The target is a phage head-tail adaptor from Aneurinibacillus.

Target sequence: MAEGTVIQPRYLDVIRDAADAAVAKSLVTINGEQKEFPIYRTLVDGYKIRKYIYIQNDTGHITNAVLLDHTGNQLAIKTHNVQKGTDGFVICFELEIKLEVK

Starting antibody Fv, numbered sequentially along its heavy (H:) and light (L:) chains: VH: DVQLQESGPSLVKPSQTLSLTCSVTGDFISRGGWSWIRKFPGNRLEYMGYVDKSGNPFYNPSLKSRISITRDTSKNQYYLDLNSVTTEDTATYYCANDLMNYWGQGTLVTVSA VL: DIVLTQSPATLSVTPGNSVSLSCRASQSIEEDLHWYQQKSHESPRLLIKYSEELASGIPSRFRGRGRGTRFRLSINSVETEDFGMYFCQQLYIVPDTFGGGTKLEIK

Predicted structure:
Amino acid sequence: MAEGTVIQPRYLDVIRDAADAAVAKSLVTINGEQKEFPIYRTLVDGYKIRKYIYIQNDTGHITNAVLLDHTGNQLAIKTHNVQKGTDGFVICFELEIKLEVK
Amino acid sequence: DVQLQESGPSLVKPSQTLSLTCSVTGDFISRGGWSWIRKFPGNRLEYMGYVDKSGNPFYNPSLKSRISITRDTSKNQYYLDLNSVTTEDTATYYCANDLMNYWGQGTLVTVSA
Amino acid sequence: DIVLTQSPATLSVTPGNSVSLSCRASQSIEEDLHWYQQKSHESPRLLIKYSEELASGIPSRFRGRGRGTRFRLSINSVETEDFGMYFCQQLYIVPDTFGGGTKLEIK
């Protein structure tokens, strides 16, 4: 086979699992102040990863959410503009793992 | 293909613990999350909870004081224990993966004196 | 808890005709709604995930639509194997909840 590199499913599996394991918690900006929230739920469907953050009791203006690794580095950032009342609110980060060969 | 099979008693007395096993073939349970769902008479479905790929359980708050979901990765099985059952716990119990695209056949458990 | 209200409770149809089933959520759940089919004496079968994505192995006559609070499942040209119960489910907020179901039966 002289036609170049072919990515095997196992390689994507390893990368997906590493990407999943990297996420430890979140920071959500509410009323201009950042608060930590745990990852409420993770769903993995093939190479799509959904990370859910549940904000149950806090109220106010939600402007930003960030996924953090175990040492506090930012992994993903999602902008919001939501005025949250007393109902629960869910933030979902949907990530898709792709690998391209050049 | 992933296959799930529930096993356990079909009859449990009130106040006892309902214990069920889900046996999984075609994948390792350590790679994903695994759920229990029940269907009451009258076609009402209730999500009971799940155990994630790290072994951490998450429960429906309505059951939290009575439910335990555990696993044994060496046997590729996960378990439901529901304490202090009443006749209102009579249902068909299903195991399923966390995406709920693979389900067991279901097992009817009757709670009766 | 998020209440999912399915309508109608029963839908009678002649094979070959098309139908639409409704699921309404008590608050916005974005697109985190799934549809299941359950025939008598069988386990539920995932049809549609995340409101509009057809699950693996499901015929293209099934189609989901909706976002927010209003969702529909359409079945084009109903076949005899399609009769049974249909349930919606939300994954947005704990506890995960199911609708009460729509029975699809032969007219």

Every structure and every effect on binding described here is computed by a model rather than measured.

Rate the double mutant L:Y50D with L:D96S: does it help, hurt, or leave predicted binding alone?

Prediction: It hurts. In the parent, L:Y50 in CDR-L2 lies against target R50, and L:D96 in CDR-L3 forms a salt bridge with target R41. The mutant cannot be placed reliably on the target, so its contacts are unknown. Serine cannot supply the charge that pairs with R41, and aspartate lacks the broad face of tyrosine. Either loss could be responsible, and the parent is kept.

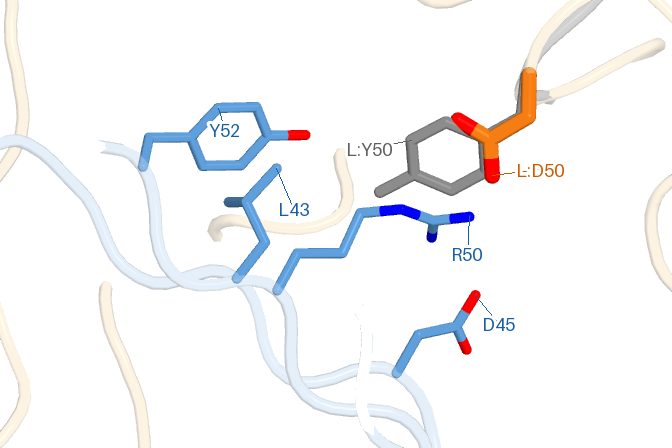
L:Y50D laid onto the parent's pose near target L43, D45, R50 and Y52, with the old side chain gray, the new one orange and target residues blue. Each close-up shows one of several predicted models, with close polar atoms joined by dashes; the text follows the consensus of the predictions, so the two can differ.

Characterise the predicted effect of H:D98S with L:D96E on binding to the target.

Prediction: Unfavourable; binding suffers. H:D98 in CDR-H3 rests against target L43 in the parent, while L:D96 pairs with R41. Serine shortens and neutralises the first side chain, and glutamate lengthens the second without changing its charge. The model finds no dependable pose for the mutant, and the two effects cannot be separated. Neither substitution is retained.

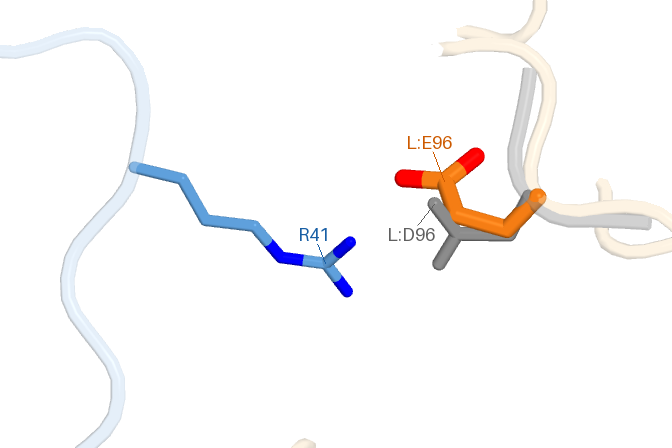
L:D96E laid onto the parent's pose beside target R41.

Is predicted binding impaired by L:S51A?

Prediction: No, it is preserved at about the parent's level. This CDR-L2 position makes no lasting contact with the target as either serine or alanine, so removing the hydroxyl presumably costs the interface nothing. The parent keeps its serine.

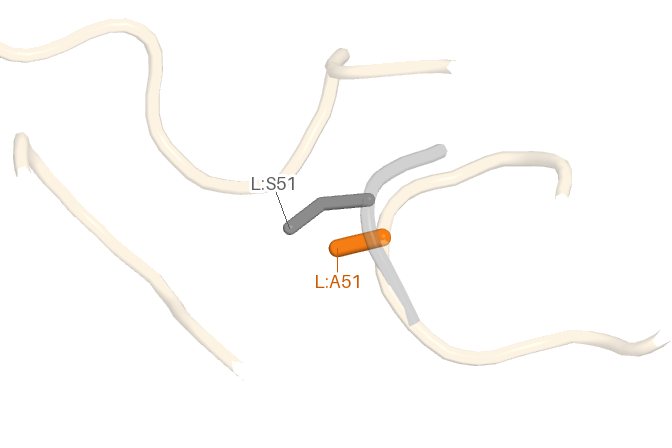
L:S51A, with no target residue near enough to be drawn.

Suppose the budget covers only mutants expected to improve binding. Does H:F28S qualify?

Prediction: It doesn't; binding is essentially flat. Replacing an aromatic ring with a small polar group is a big chemical change, but neither residue at this CDR-H1 position steadily touches the target. That probably explains the indifference, and the parent stands.

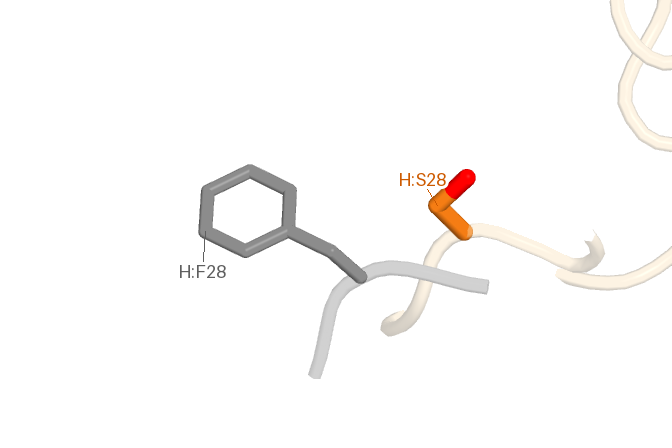
H:F28S, with no target residue within drawing range.

Rate L:Y50H for predicted binding: helpful, harmful, or neutral?

Prediction: Neutral. Histidine lies against target R50 as tyrosine does, and adds a hydrogen bond to it. Both residues offer a flat ring for the arginine to lean on, which may be what counts here. The added bond brings no clear advantage, so tyrosine stays.

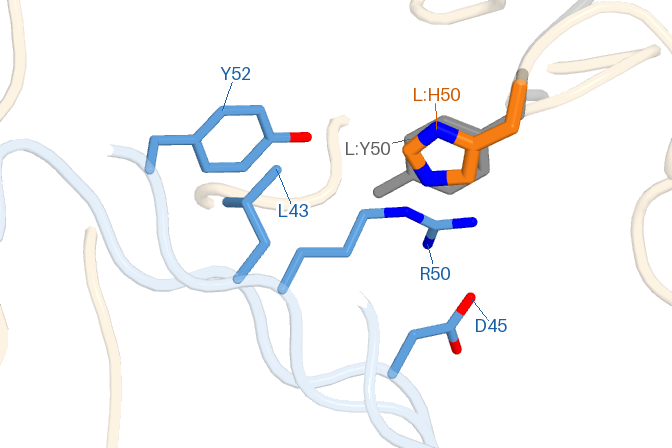
L:Y50H among target L43, D45, R50 and Y52.

How would you characterise the predicted effect of H:N101F with L:L91S?

Prediction: Favourable; binding improves. H:N101 in CDR-H3 has no steady partner, whereas phenylalanine settles against target D45. In CDR-L3, L:L91 only grazes target R41 and L43, whereas serine makes a backbone hydrogen bond with R41. Nearby, H:L99 loses its contact with target V44.

The ring plausibly adds buried surface, and the smaller serine may let its loop approach the target strand more closely. Neither is tested alone, so the credit belongs to the pair. This mutant becomes the parent.

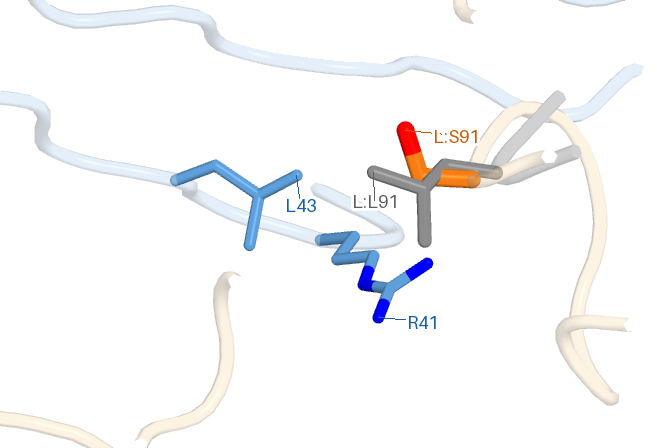
L:L91S beside target R41 and L43.

Does L:D96E, on its own, impair predicted binding?

Prediction: Yes, and severely. The salt bridge with target R41 is present with either aspartate or glutamate, so the contacts alone do not explain the loss. One possibility is that the extra methylene can be accommodated only by straining the side chain or shifting CDR-L3. This substitution may also have contributed to the earlier decline with H:D98S. Aspartate is kept.

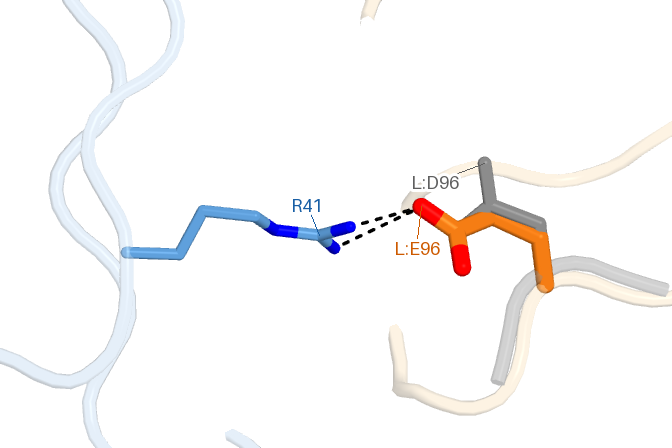
L:D96E beside target R41, with the parent laid onto the mutant's pose.

Only mutants with better predicted binding can be funded. Does H:L99Y with H:F101G qualify?

Prediction: It doesn't; binding goes down sharply. In the parent, H:L99 lies against target L43 and D45, and H:F101 also covers D45. The mutant has no trustworthy pose. Tyrosine may be too bulky for the first site, while glycine removes the ring from the second and could loosen CDR-H3. The blame cannot be divided, and both substitutions are dropped.

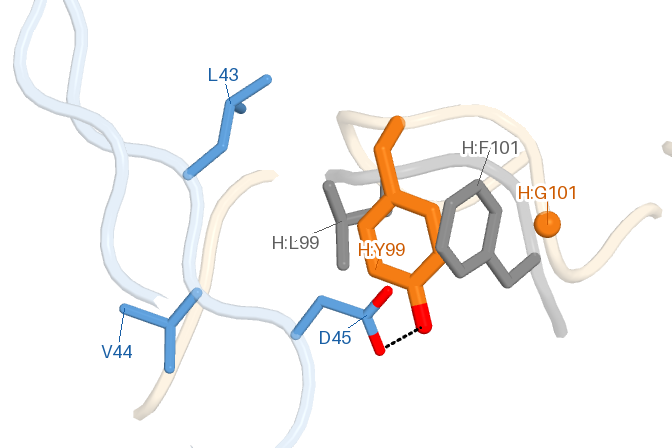
H:L99Y and H:F101G near target L43, V44 and D45.

Rate L:E30F with L:I93V: does the pair help, hurt, or make no difference to predicted binding?

Prediction: It hurts badly. L:E30 in CDR-L1 just brushes target V90, while L:I93 in CDR-L3 nestles against target Y54 and V90. Valine offers that hydrophobic patch one carbon fewer, and phenylalanine trades a charge for a large ring at its edge. Looser packing or crowding could each be at work, but the mutant's placement is too uncertain to tell. The parent is unchanged.

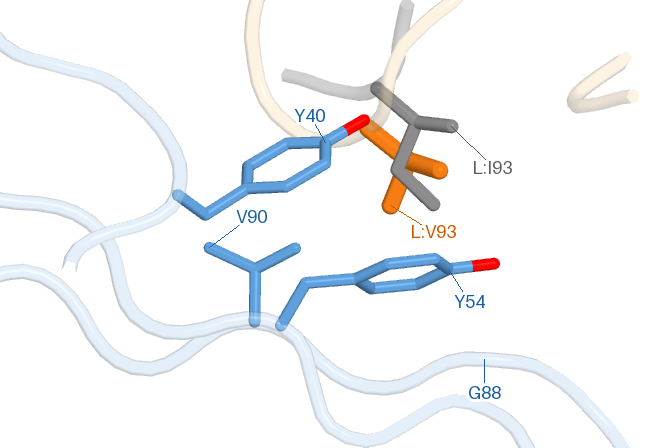
L:I93V near target Y40, Y54, G88 and V90.

Characterise what H:L99N with L:D32E is expected to do to binding.

Prediction: The effect is favourable; binding improves. H:L99 exchanges its packing against target L43 and D45 for an asparagine hydrogen bond to the backbone of target V44. An amide suits a strand with an available backbone group, which leucine's side chain cannot satisfy.

In CDR-L1, L:E32 keeps the hydrogen bond and close contact that aspartate makes with target Y52. The light chain also gains a hold on a target loop, with L:Q27 meeting D87 and L:I93 meeting G88, which suggests a small resettling of the interface. Neither substitution can claim the gain alone, and both pass into the new parent.

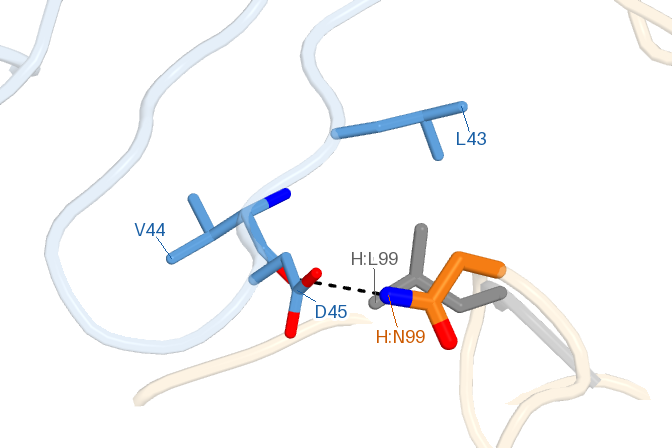
H:L99N beside target L43, V44 and D45.

Is binding expected to be impaired by L:V94L?

Prediction: Not at all; it is greatly enhanced. Both valine and leucine at this CDR-L3 position make a backbone hydrogen bond with target Y40 and lie against Y40 and R41, so the gain does not come from a new partner. Leucine reaches farther and probably fits more snugly against the tyrosine ring and the aliphatic stem of the arginine. This single mutant becomes the parent.

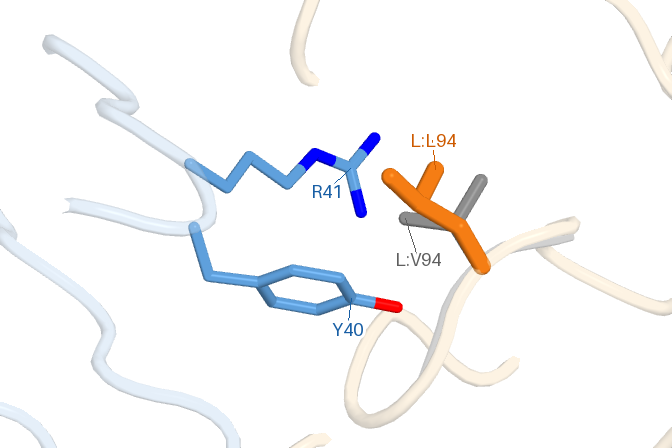
L:V94L against target Y40 and R41.

With a budget reserved for predicted improvements, does H:Y50W with L:Y92W qualify?

Prediction: It doesn't; binding goes down. H:Y50 in CDR-H2 lightly touches target Y40 and R41, and tryptophan there has no lasting contact. L:Y92 in CDR-L3 lies against target F89 and V90 and hydrogen bonds to the V90 backbone. Tryptophan loses that bond and the F89 contact, resting instead on target Y52, V90 and C92.

The changes spread. L:E32 gains a salt bridge with target R50 and L:I93 regains V90, but L:E31 comes close to the like-charged target E94. L:Q27 loses its contact with D87 and its hydrogen bond to the G88 backbone, and L:I93 also leaves G88. The larger rings appear to shift the light chain off this target loop, although neither is tested separately. Both tyrosines stay.

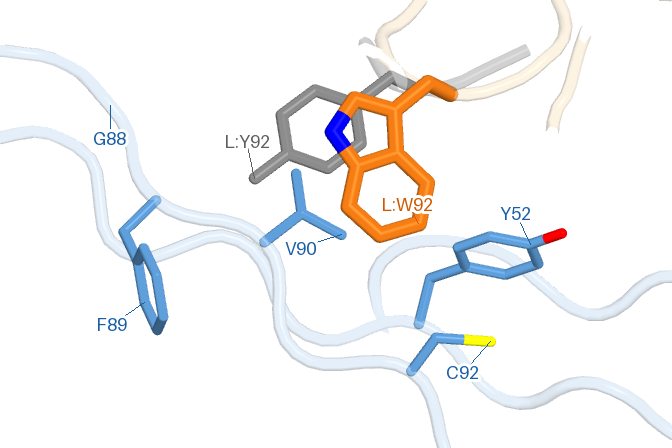
L:Y92W among target Y52, G88, F89, V90 and C92.

Rate H:D98L with L:D96Y for predicted binding: better, worse, or the same?

Prediction: Far worse. Leucine might seem a natural partner for target L43, which H:D98 touches, but the aspartate could also be shaping its own loop. Tyrosine at L:96 replaces the charge facing target R41 with a bulky neutral ring. No reliable pose emerges, so whether leucine alone would be tolerated remains open. The parent keeps both aspartates.

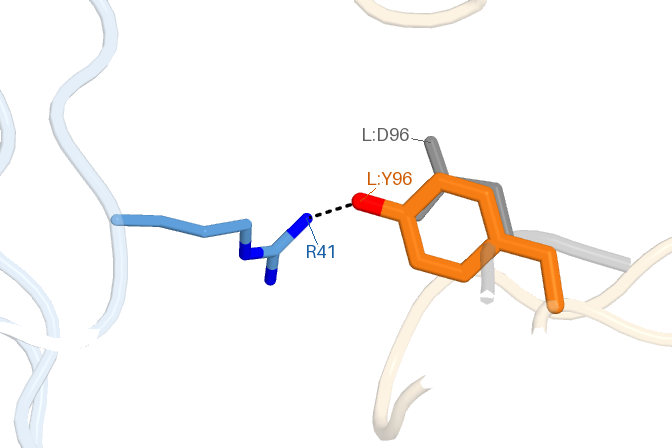
L:D96Y near target R41.

Characterise the modelled effect of L:I93F with L:D96Q on binding.

Prediction: Strongly unfavourable. L:I93 fits against target Y54 and G88 in the parent, where a rigid ring may be too large. Glutamine at L:96 can donate and accept hydrogen bonds, but it is longer than aspartate and cannot form the salt bridge with target R41. The model cannot settle on a pose, so either substitution or both may be responsible. Neither is carried forward.

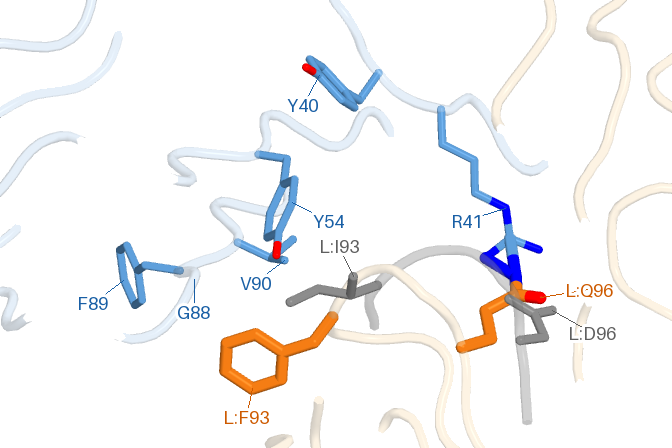
L:I93F and L:D96Q near target Y40, R41, Y54, G88, F89 and V90.

Does H:R31K impair predicted binding?

Prediction: No, it stays about the same. H:R31 in CDR-H1 forms a salt bridge with D17 on a target helix, while sitting near the like charges of target R10 and R16. Lysine keeps the bridge and remains near R10, though no longer near R16. Either positive side chain seems adequate, and arginine is retained.

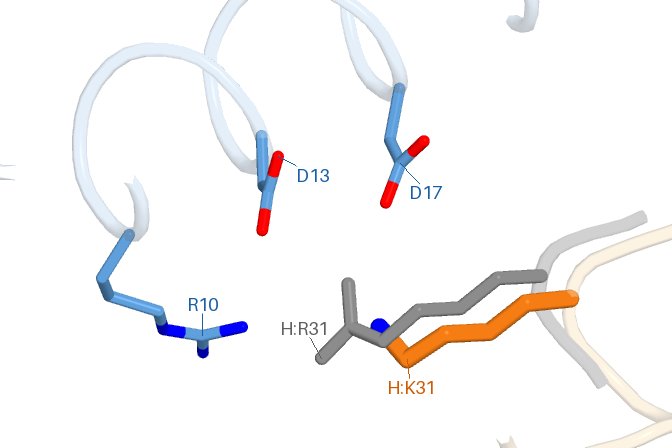
H:R31K beside target R10, D13 and D17.

The best design overall carries H:L99N, H:N101F, L:D32E, L:L91S and L:V94L. It has a confidently modelled interface and is predicted to bind far better than the starting antibody.

Final sequence: VH: DVQLQESGPSLVKPSQTLSLTCSVTGDFISRGGWSWIRKFPGNRLEYMGYVDKSGNPFYNPSLKSRISITRDTSKNQYYLDLNSVTTEDTATYYCANDNMFYWGQGTLVTVSA VL: DIVLTQSPATLSVTPGNSVSLSCRASQSIEEELHWYQQKSHESPRLLIKYSEELASGIPSRFRGRGRGTRFRLSINSVETEDFGMYFCQQSYILPDTFGGGTKLEIK

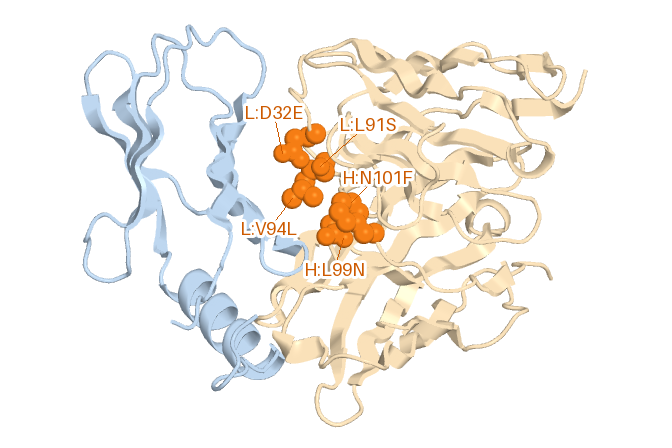
The whole final complex, with the target pale blue, the binder pale orange and the side chains that differ from the start shown as orange spheres.

The predictions favour a binder that fits closely along the target strand from Y40 to D45. At target Y40 and R41, they prefer leucine to valine at L:94, and a short acid at L:96. Farther along, they favour an amide at H:99 for the V44 backbone and a ring at H:101 against D45. These arrive with L:E32 and the small L:S91 respectively, so their individual worth is uncertain. H:D98 against target L43 and the salt bridge from L:K49 to D45 complete this stretch.

On the neighbouring surface, the favoured design offers target R50 a ring at L:50, either tyrosine or histidine, and target Y52 a hydrogen-bonding acid at L:32. L:Y92, L:I93 and L:Q27 hold target Y54 and the segment from D87 to V90. Positive side chains at H:31 and H:53 meet the helix acids D17 and D20.

Above all, the predictions argue against replacing L:D96: every mutant that does so fares worse, even with glutamate alone. With less certainty, because the substitutions come in pairs, they discourage bulkier rings at H:50, H:99, L:30 and L:92, resizing L:I93, replacing H:D98, and removing the rings at L:50 or H:101. The substitutions tried away from the interface, at H:28 and L:51, offer no predicted gain.